Engineer: Which surface of Csm2, a CRISPR Cms protein from Desulfobacterales, does this nanobody cover?

The target: MRVADEIKAHFDKNKNHQFGDVPASTIVKWAESCKFKERQLTPTQMRRFYDAIRGVWDDPKMKNMADGDKLEEMFLARLIFLRPAFAGAVRKNKIPPAFKEIMDQSIQKVKKKKDMYKFVKFFEAIIQYAE

The starting nanobody: QVQLQESGGGLVQAGGSLRLSCTASGRTFRIRVMGWFRQAPGKDREFVAAISWRDGSPDNAGSVKGRFTISRDNAKNTVYLQMNSLKPEDTAVYYCAALYYDSETGTLTLDYWGQGTQVTVSS

This is the structural model for those sequences.
């Protein structure tokens, strides 16, 4: 089963969960199961996406939030605004369609600070497990 | 469910200024954030600036920080992009986009875009 399908199935089974509710062991399993090759994930695109994601996480307003606090709409917007960049990268064969699908699904489940933390760790794990 | 119309594009010399407008119509009460993106020939579409519809908080891409300013006029359902100190590298089609709250799914979508307006900066 594709990792995108596993993520969807998880949230279909757990309708009240957001990304921060996913156990860390499941996050690691999903990231490891992606099995992307380094040639599929161009370093320039990964740095671009990661810098954008870290920019949200490292924002001083984020630092001052409690884990259960809802993200302001502008933080959600900055994540969602990556979707055109993912689409462009797929069109130019800079990332696989599966990577975009996984990112799009994950971003839809980020509402609170704790969700953002788990999403950052998921992204990092995907890159770390890439060969 | 919303329609976006850009205006204000054109030809301008390097160092000049241009102001883009984007007017929203339809179910505008569902808009949460308005944004500007641009796409140069052969390049990826990139984020330029965004503004919260409700509280006016702006965010700018680093590449345009200090040169471009986004603002809003809620009475006119319009956002503006003031572009100063323009460079040939700013030449692109500029697109307005709306982050829209879908009440049926409870999610934010980025499905509403304008047709784009051309900005050309000559040296």
């Amino acid at each position: 089963m594709r990792v995108a399908d596993e993520i969807k199935a998880h949230f279909d089974k757990n309708k009240n969960h957001q990304f921060g509710d996913v156990p860390a062991s499941t996050i690691v399993k999903w990231a490891e199961s992606c099995k992307f090759k380094e040639r599929q994930l161009t370093p320039t695109q990964m740095r671009r996406f990661y810098d954008a994601i870290r920019g949200v996480w490292d924002d001083p307003k984020m630092k001052n939030m409690a884990d259960g606090d809802k993200l302001e709409e502008m933080f959600l917007a900055r994540l969602i605004f990556l979707r055109p960049a993912f689409a462009g990268a797929v069109r130019k064969n800079k990332i696989p369609p599966a990577f975009k699908e996984i990112m799009d699904q994950s971003i839809q489940k980020v509402k609170k600070k704790k969700d953002m933390y788990k999403f950052v760790k998921f992204f990092e794990a995907i890159i770390q497990y890439a060969e | 469910q919303v329609q976006l119309q850009e205006s204000g594009g054109g030809l301008v010399q390097a160092g000049g200024s241009l102001r883009l407008s984007c007017t929203a119509s339809g179910r505008t009460f569902r808009i949460r954030v308005m944004g500007w993106f641009r796409q140069a020939p052969g390049k990826d579409r990139e984020f330029v600036a965004a503004i919260s519809w409700r509280d006016g908080s702006p965010d700018n891409a680093g590449s345009v920080k200090g040169r471009f300013t986004i603002s809003r006029d809620n009475a006119k359902n319009t956002v503006y992009l003031q572009m100063n100190s323009l460079k040939p590298e700013d030449t692109a089609v500029y697109y307005c986009a709306a982050l829209y709250y879908d009440s049926e799914t409870g999610t934010l979508t980025l499905d509403y875009w304008g047709q784009g307006t051309q900005v050309t900066v000559s040296s």

Analyst: A largely helical face, with hydrophobic M74, L76, A77, I80, F81 and P84 flanked by charged E73, R78 and K92. Every structure and outcome here is computed, and none has been measured. Numbering is sequential along each chain, with no antibody scheme. Mutations are always in the binder, and the residues they contact are the target's.

Engineer: R32 in CDR1 forms a salt bridge with E73, and L108 in CDR3 rests on L76 and I80. How does R32F/L108H affect recognition?

Analyst: Predicted recognition suffers. F32 still meets E73 but cannot pair with its charge, while H108 gains a backbone hydrogen bond to Q108 and loses L76. Either loss could be responsible.

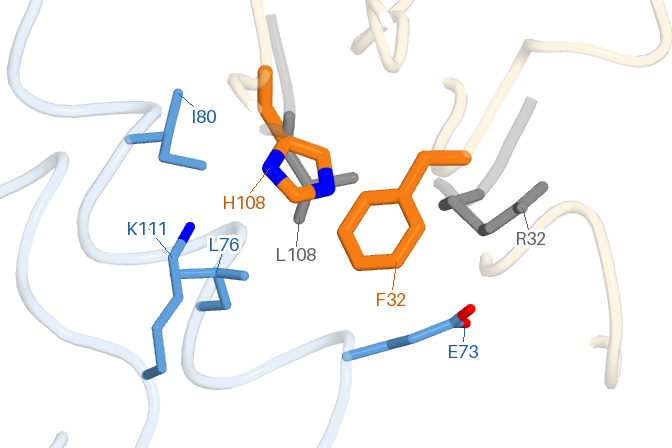
R32F/L108H near E73, L76 and I80, with old side chains gray, new ones orange and target residues blue. Here and below, any dashes link polar atoms that lie close in one sampled model; some don't hold up in repeat predictions, and the text doesn't count them.

Engineer: M34 has no steady contact, and L99 in CDR3 lies against A77 and I80. Which way does affinity move with M34V/L99I?

Analyst: Upward, in the prediction, so this becomes the parent sequence. I99 also reaches F81, suggesting that its branched shape suits this hydrophobic patch. V34 makes no steady contact but may help indirectly.

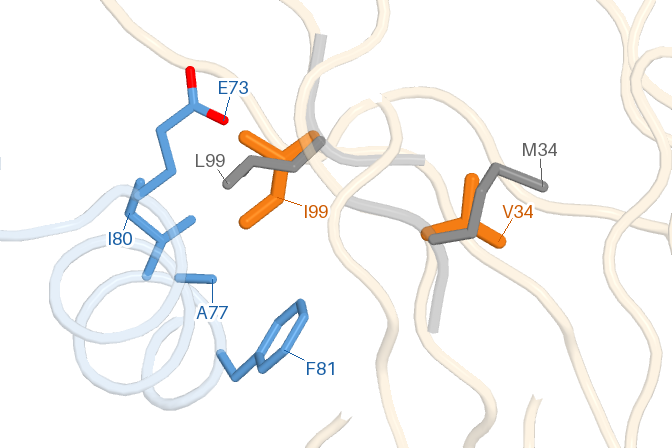
M34V/L99I with target E73, A77, I80 and F81.

Engineer: In CDR2, I51 and S52 graze M74 and R54 pairs with E73, while I99 covers A77, I80 and F81. With I51L/S52N/R54K/I99D, is binding predicted to drop?

Analyst: Yes, sharply, and no reliable pose emerges. Burying aspartate against hydrophobic residues is the likeliest problem, though four mutations share the result.

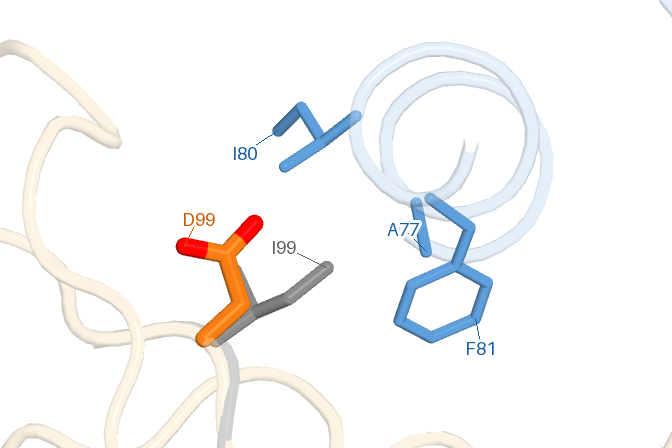
I99D overlaid on the parent's pose, beside A77, I80 and F81.

Engineer: G35 brushes F81, and A50 sits against M74 and F81. What does G35N/A50E do to recognition?

Analyst: Predicted recognition suffers badly, with no trustworthy placement. These tiny residues probably leave room for the F81 ring, which larger polar ones would crowd.

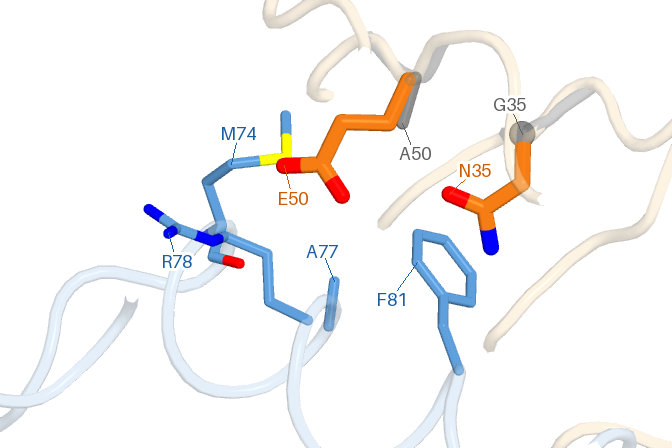
G35N/A50E overlaid on the parent's pose, near M74, R78 and F81.

Engineer: L110 in CDR3 touches I80, F81 and P84, sharing the first two with I99. Where does I99N/L110I send affinity?

Analyst: Far downward, as modelled. I110 keeps all three partners, but N99 only skims A77 and F81, and binder F47 and A50 lose F81. A polar amide seems poorly suited here.

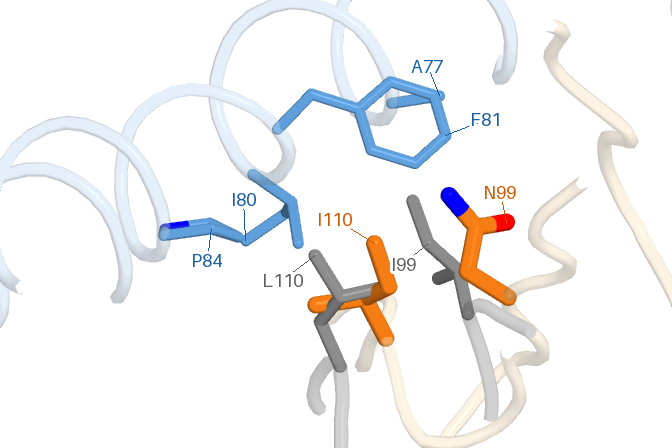
I99N/L110I against A77, I80, F81 and P84.

Engineer: G35, A50 and I99 all border F81. Assume G35D/A50H/I99V: does predicted binding fall?

Analyst: Steeply, leaving no credible pose. Crowding at 35 and 50 is again plausible, so valine cannot be judged separately.

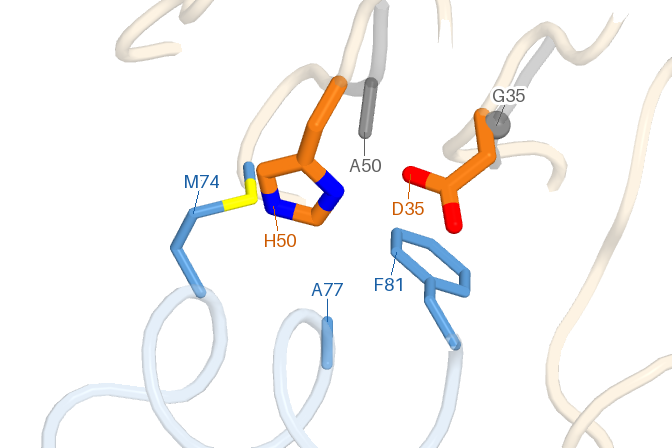
G35D/A50H overlaid on the parent's pose, near M74, A77 and F81.

Engineer: S52 lightly touches E73 and M74, while P58, T105 and T107 have no steady partners. How is recognition with S52A/P58T/T105R/T107R?

Analyst: It is predicted to improve, making this the parent sequence. R107 lies against Q108 and hydrogen-bonds to it, A52 and T58 graze M74, and R105 stays free. Arginine's reach may extend the interface, though its contribution isn't isolated.

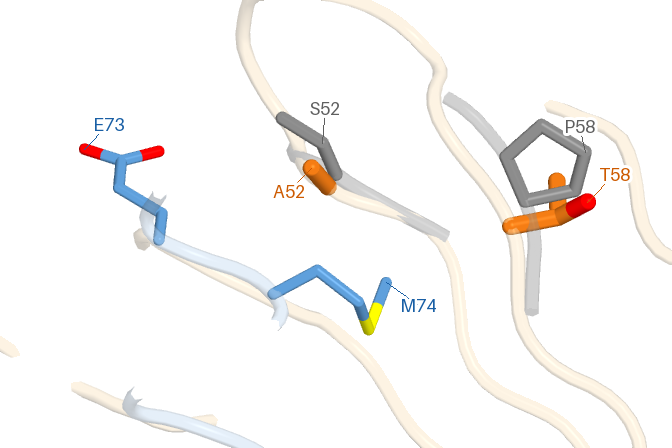
S52A/P58T beside E73 and M74.

Engineer: D59 touches M74 and pairs with R78, I99 covers A77, I80 and F81, and R107 holds Q108. Which way does affinity go with D59Y/I99F/R107L?

Analyst: The prediction is far downward. Y59 and L107 keep their neighbours but lose the salt bridge and hydrogen bond, and F99 loses A77. Added hydrophobic bulk apparently cannot compensate.

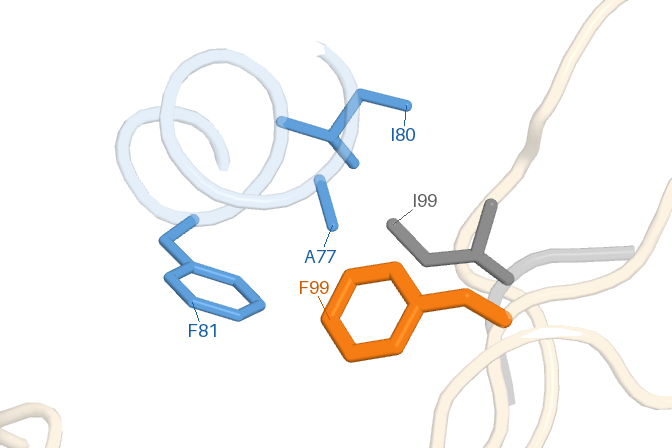
I99F beside A77, I80 and F81.

Engineer: G35 skims F81, A52 skims M74, D59 pairs with R78, and L110 covers I80, F81 and P84. Would G35A/A52T/D59L/L110Q lower predicted binding?

Analyst: Yes, greatly. A35 and T52 make firmer contact, but L59 has no charge for R78, and polar Q110 hardly engages its hydrophobic neighbours. Those losses probably dominate.

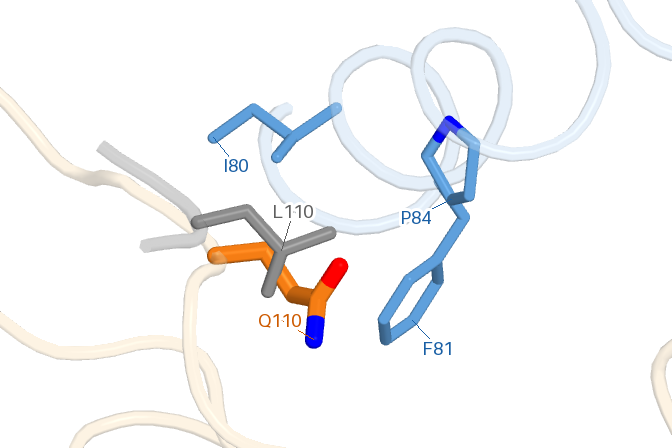
L110Q beside I80, F81 and P84.

Engineer: R54 now only brushes E73, and L110 lies on its hydrophobic patch. What happens to recognition with R54L/L110P?

Analyst: It suffers heavily in the model, and the pose shifts. L54 has no steady partner, P110 adds R83, and binder F47 loses F81. Proline may distort the base of CDR3.

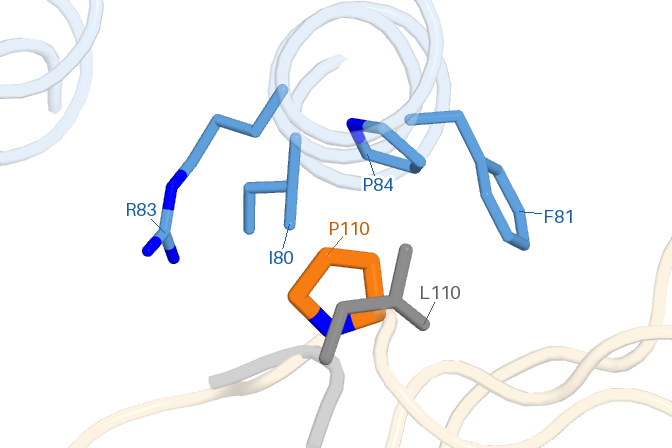
L110P with I80, F81, R83 and P84.

Engineer: I51 and S57 just reach M74, and L110 meets I80, F81 and P84. Where does affinity go with I51T/S57F/L110W?

Analyst: Steeply downward, by prediction, with no dependable pose. Two larger aromatics may not fit, but no contacts are available to confirm that.

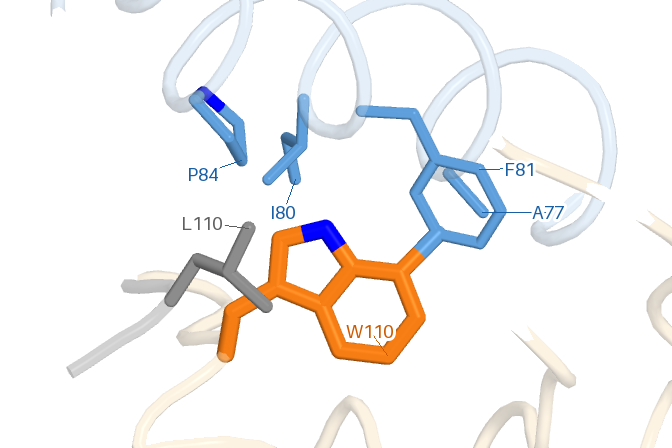
L110W overlaid on the parent's pose, near I80, F81 and P84.

Engineer: F29, W53 and Y100, one in each CDR, lack steady target contacts. Is F29S/W53L/Y100T predicted to weaken binding?

Analyst: No, predicted binding rises, and this becomes the parent sequence. The new residues also lack steady contacts, but binder F37 gains P84, D59 settles against R78, and L108 reaches E73. Smaller side chains may let the loops settle, though the contacts don't show how.

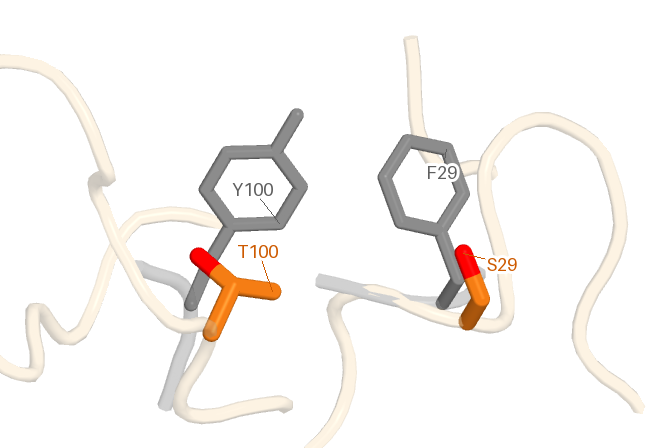
F29S/Y100T, with no target residue close enough to draw.

Engineer: S57 grazes M74, and L110 now rests on F81 and P84. How does S57R/L110W change recognition?

Analyst: Predicted recognition is much poorer. R57 forms salt bridges with target D59 and E72 but approaches the positive K61. W110 keeps both partners, yet binder F37 and W113 lose P84, so tryptophan may be displacing them.

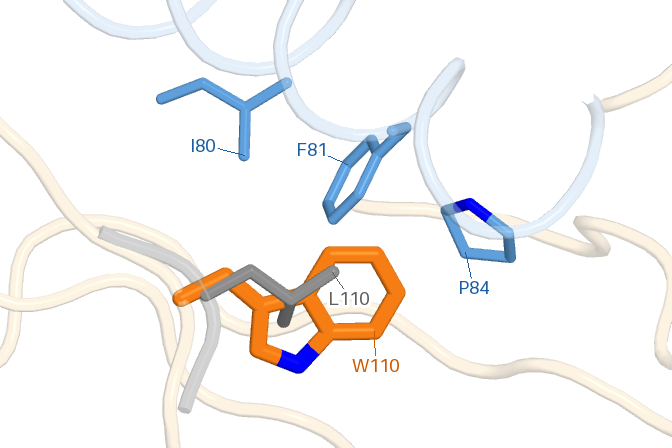
L110W beside I80, F81 and P84.

Engineer: R32 pairs with E73, D55 sits near the similarly charged E72, R107 bonds to Q108, and L108 touches E73 and L76. Which way does R32E/D55E/R107N/L108V move affinity?

Analyst: Far downward, in a different predicted pose. E32 has no steady partner, E55 pairs with R48, N107 grazes target D51, and V108 makes a backbone hydrogen bond to R78. Reversing the charge facing E73 may help dislodge the binder.

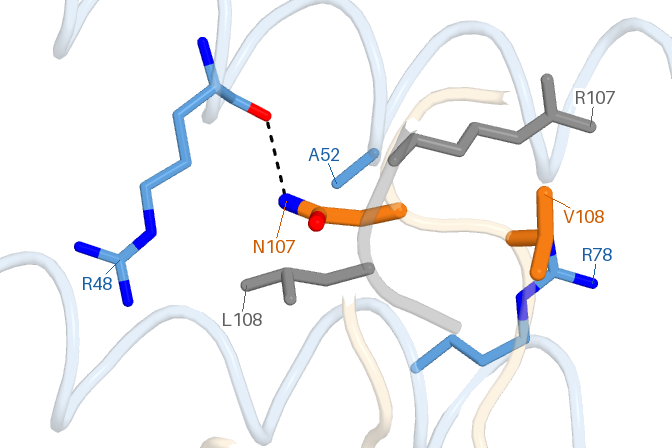
R107N/L108V, with the old binder overlaid on the new pose, near target R48, A52 and R78.

Engineer: A52 now nestles against M74, and R54 forms a salt bridge with E73. With A52P/R54H, is binding expected to drop?

Analyst: Yes, it is predicted to drop. P52 only grazes M74, and H54, shorter and mostly neutral, loses E73. Either could contribute.

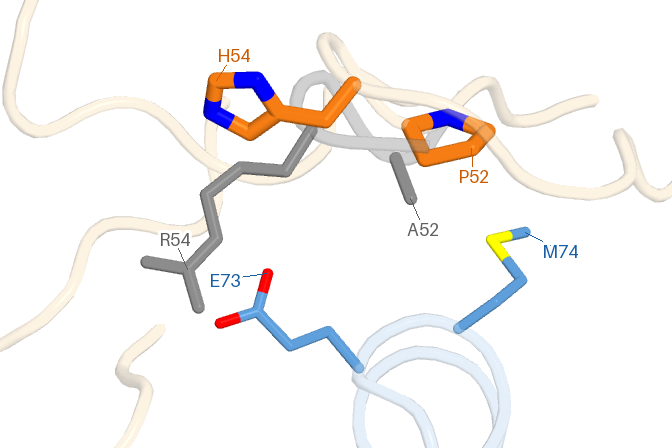
A52P/R54H near E73 and M74.

Engineer: A52 contacts M74, and R107 holds Q108. What does restoring the starting residues with A52S/R107T do to recognition?

Analyst: Predicted recognition suffers. S52 loosens on M74, and T107 trades Q108 for a hydrogen bond to K111. That suggests at least one of A52 and R107 contributed to the earlier gain.

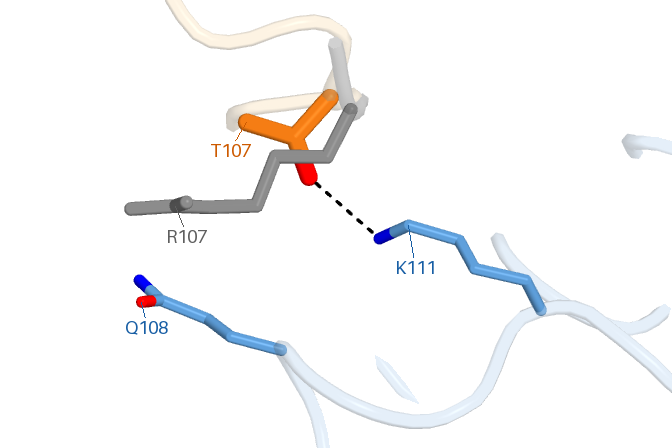
R107T with target Q108 and K111.

Engineer: Which design comes out best overall?

Analyst: The one carrying F29S/M34V/S52A/W53L/P58T/L99I/Y100T/T105R/T107R, whose interface is confidently modelled and predicted to be far better than the start's.

Its sequence: QVQLQESGGGLVQAGGSLRLSCTASGRTSRIRVVGWFRQAPGKDREFVAAIALRDGSTDNAGSVKGRFTISRDNAKNTVYLQMNSLKPEDTAVYYCAAITYDSERGRLTLDYWGQGTQVTVSS

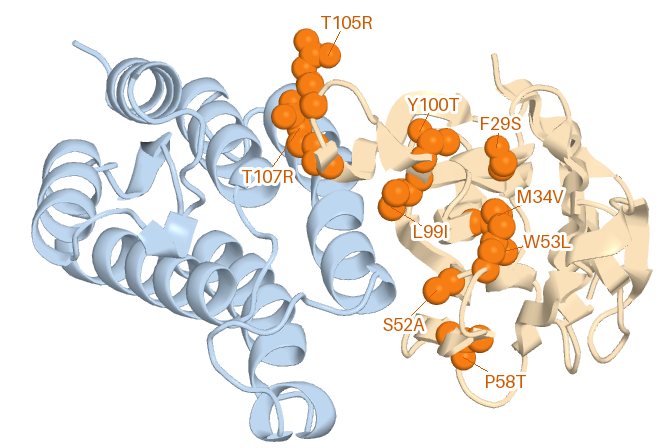
The final complex, with the target pale blue, the binder pale orange and side chains changed from the start as orange spheres.

Engineer: What does this target want from a binder?

Analyst: The predictions favor a snug hydrophobic centre. Binder V33, F47, A50, I99 and L110 surround F81, F37 and W113 cover P84, and L108 meets L76. Positions 99 and 110 suit medium aliphatic side chains, while 35, 50 and 52 appear best kept small. At the rim, the predictions favor R32 and R54 facing E73, D59 facing R78, and R107 reaching Q108.

Since mutations come in groups, individual preferences remain inferences. The pattern argues against polar or charged residues around F81, larger aromatics at 99 or 110, proline at 52 or 110, and giving up the salt bridges to E73 and R78.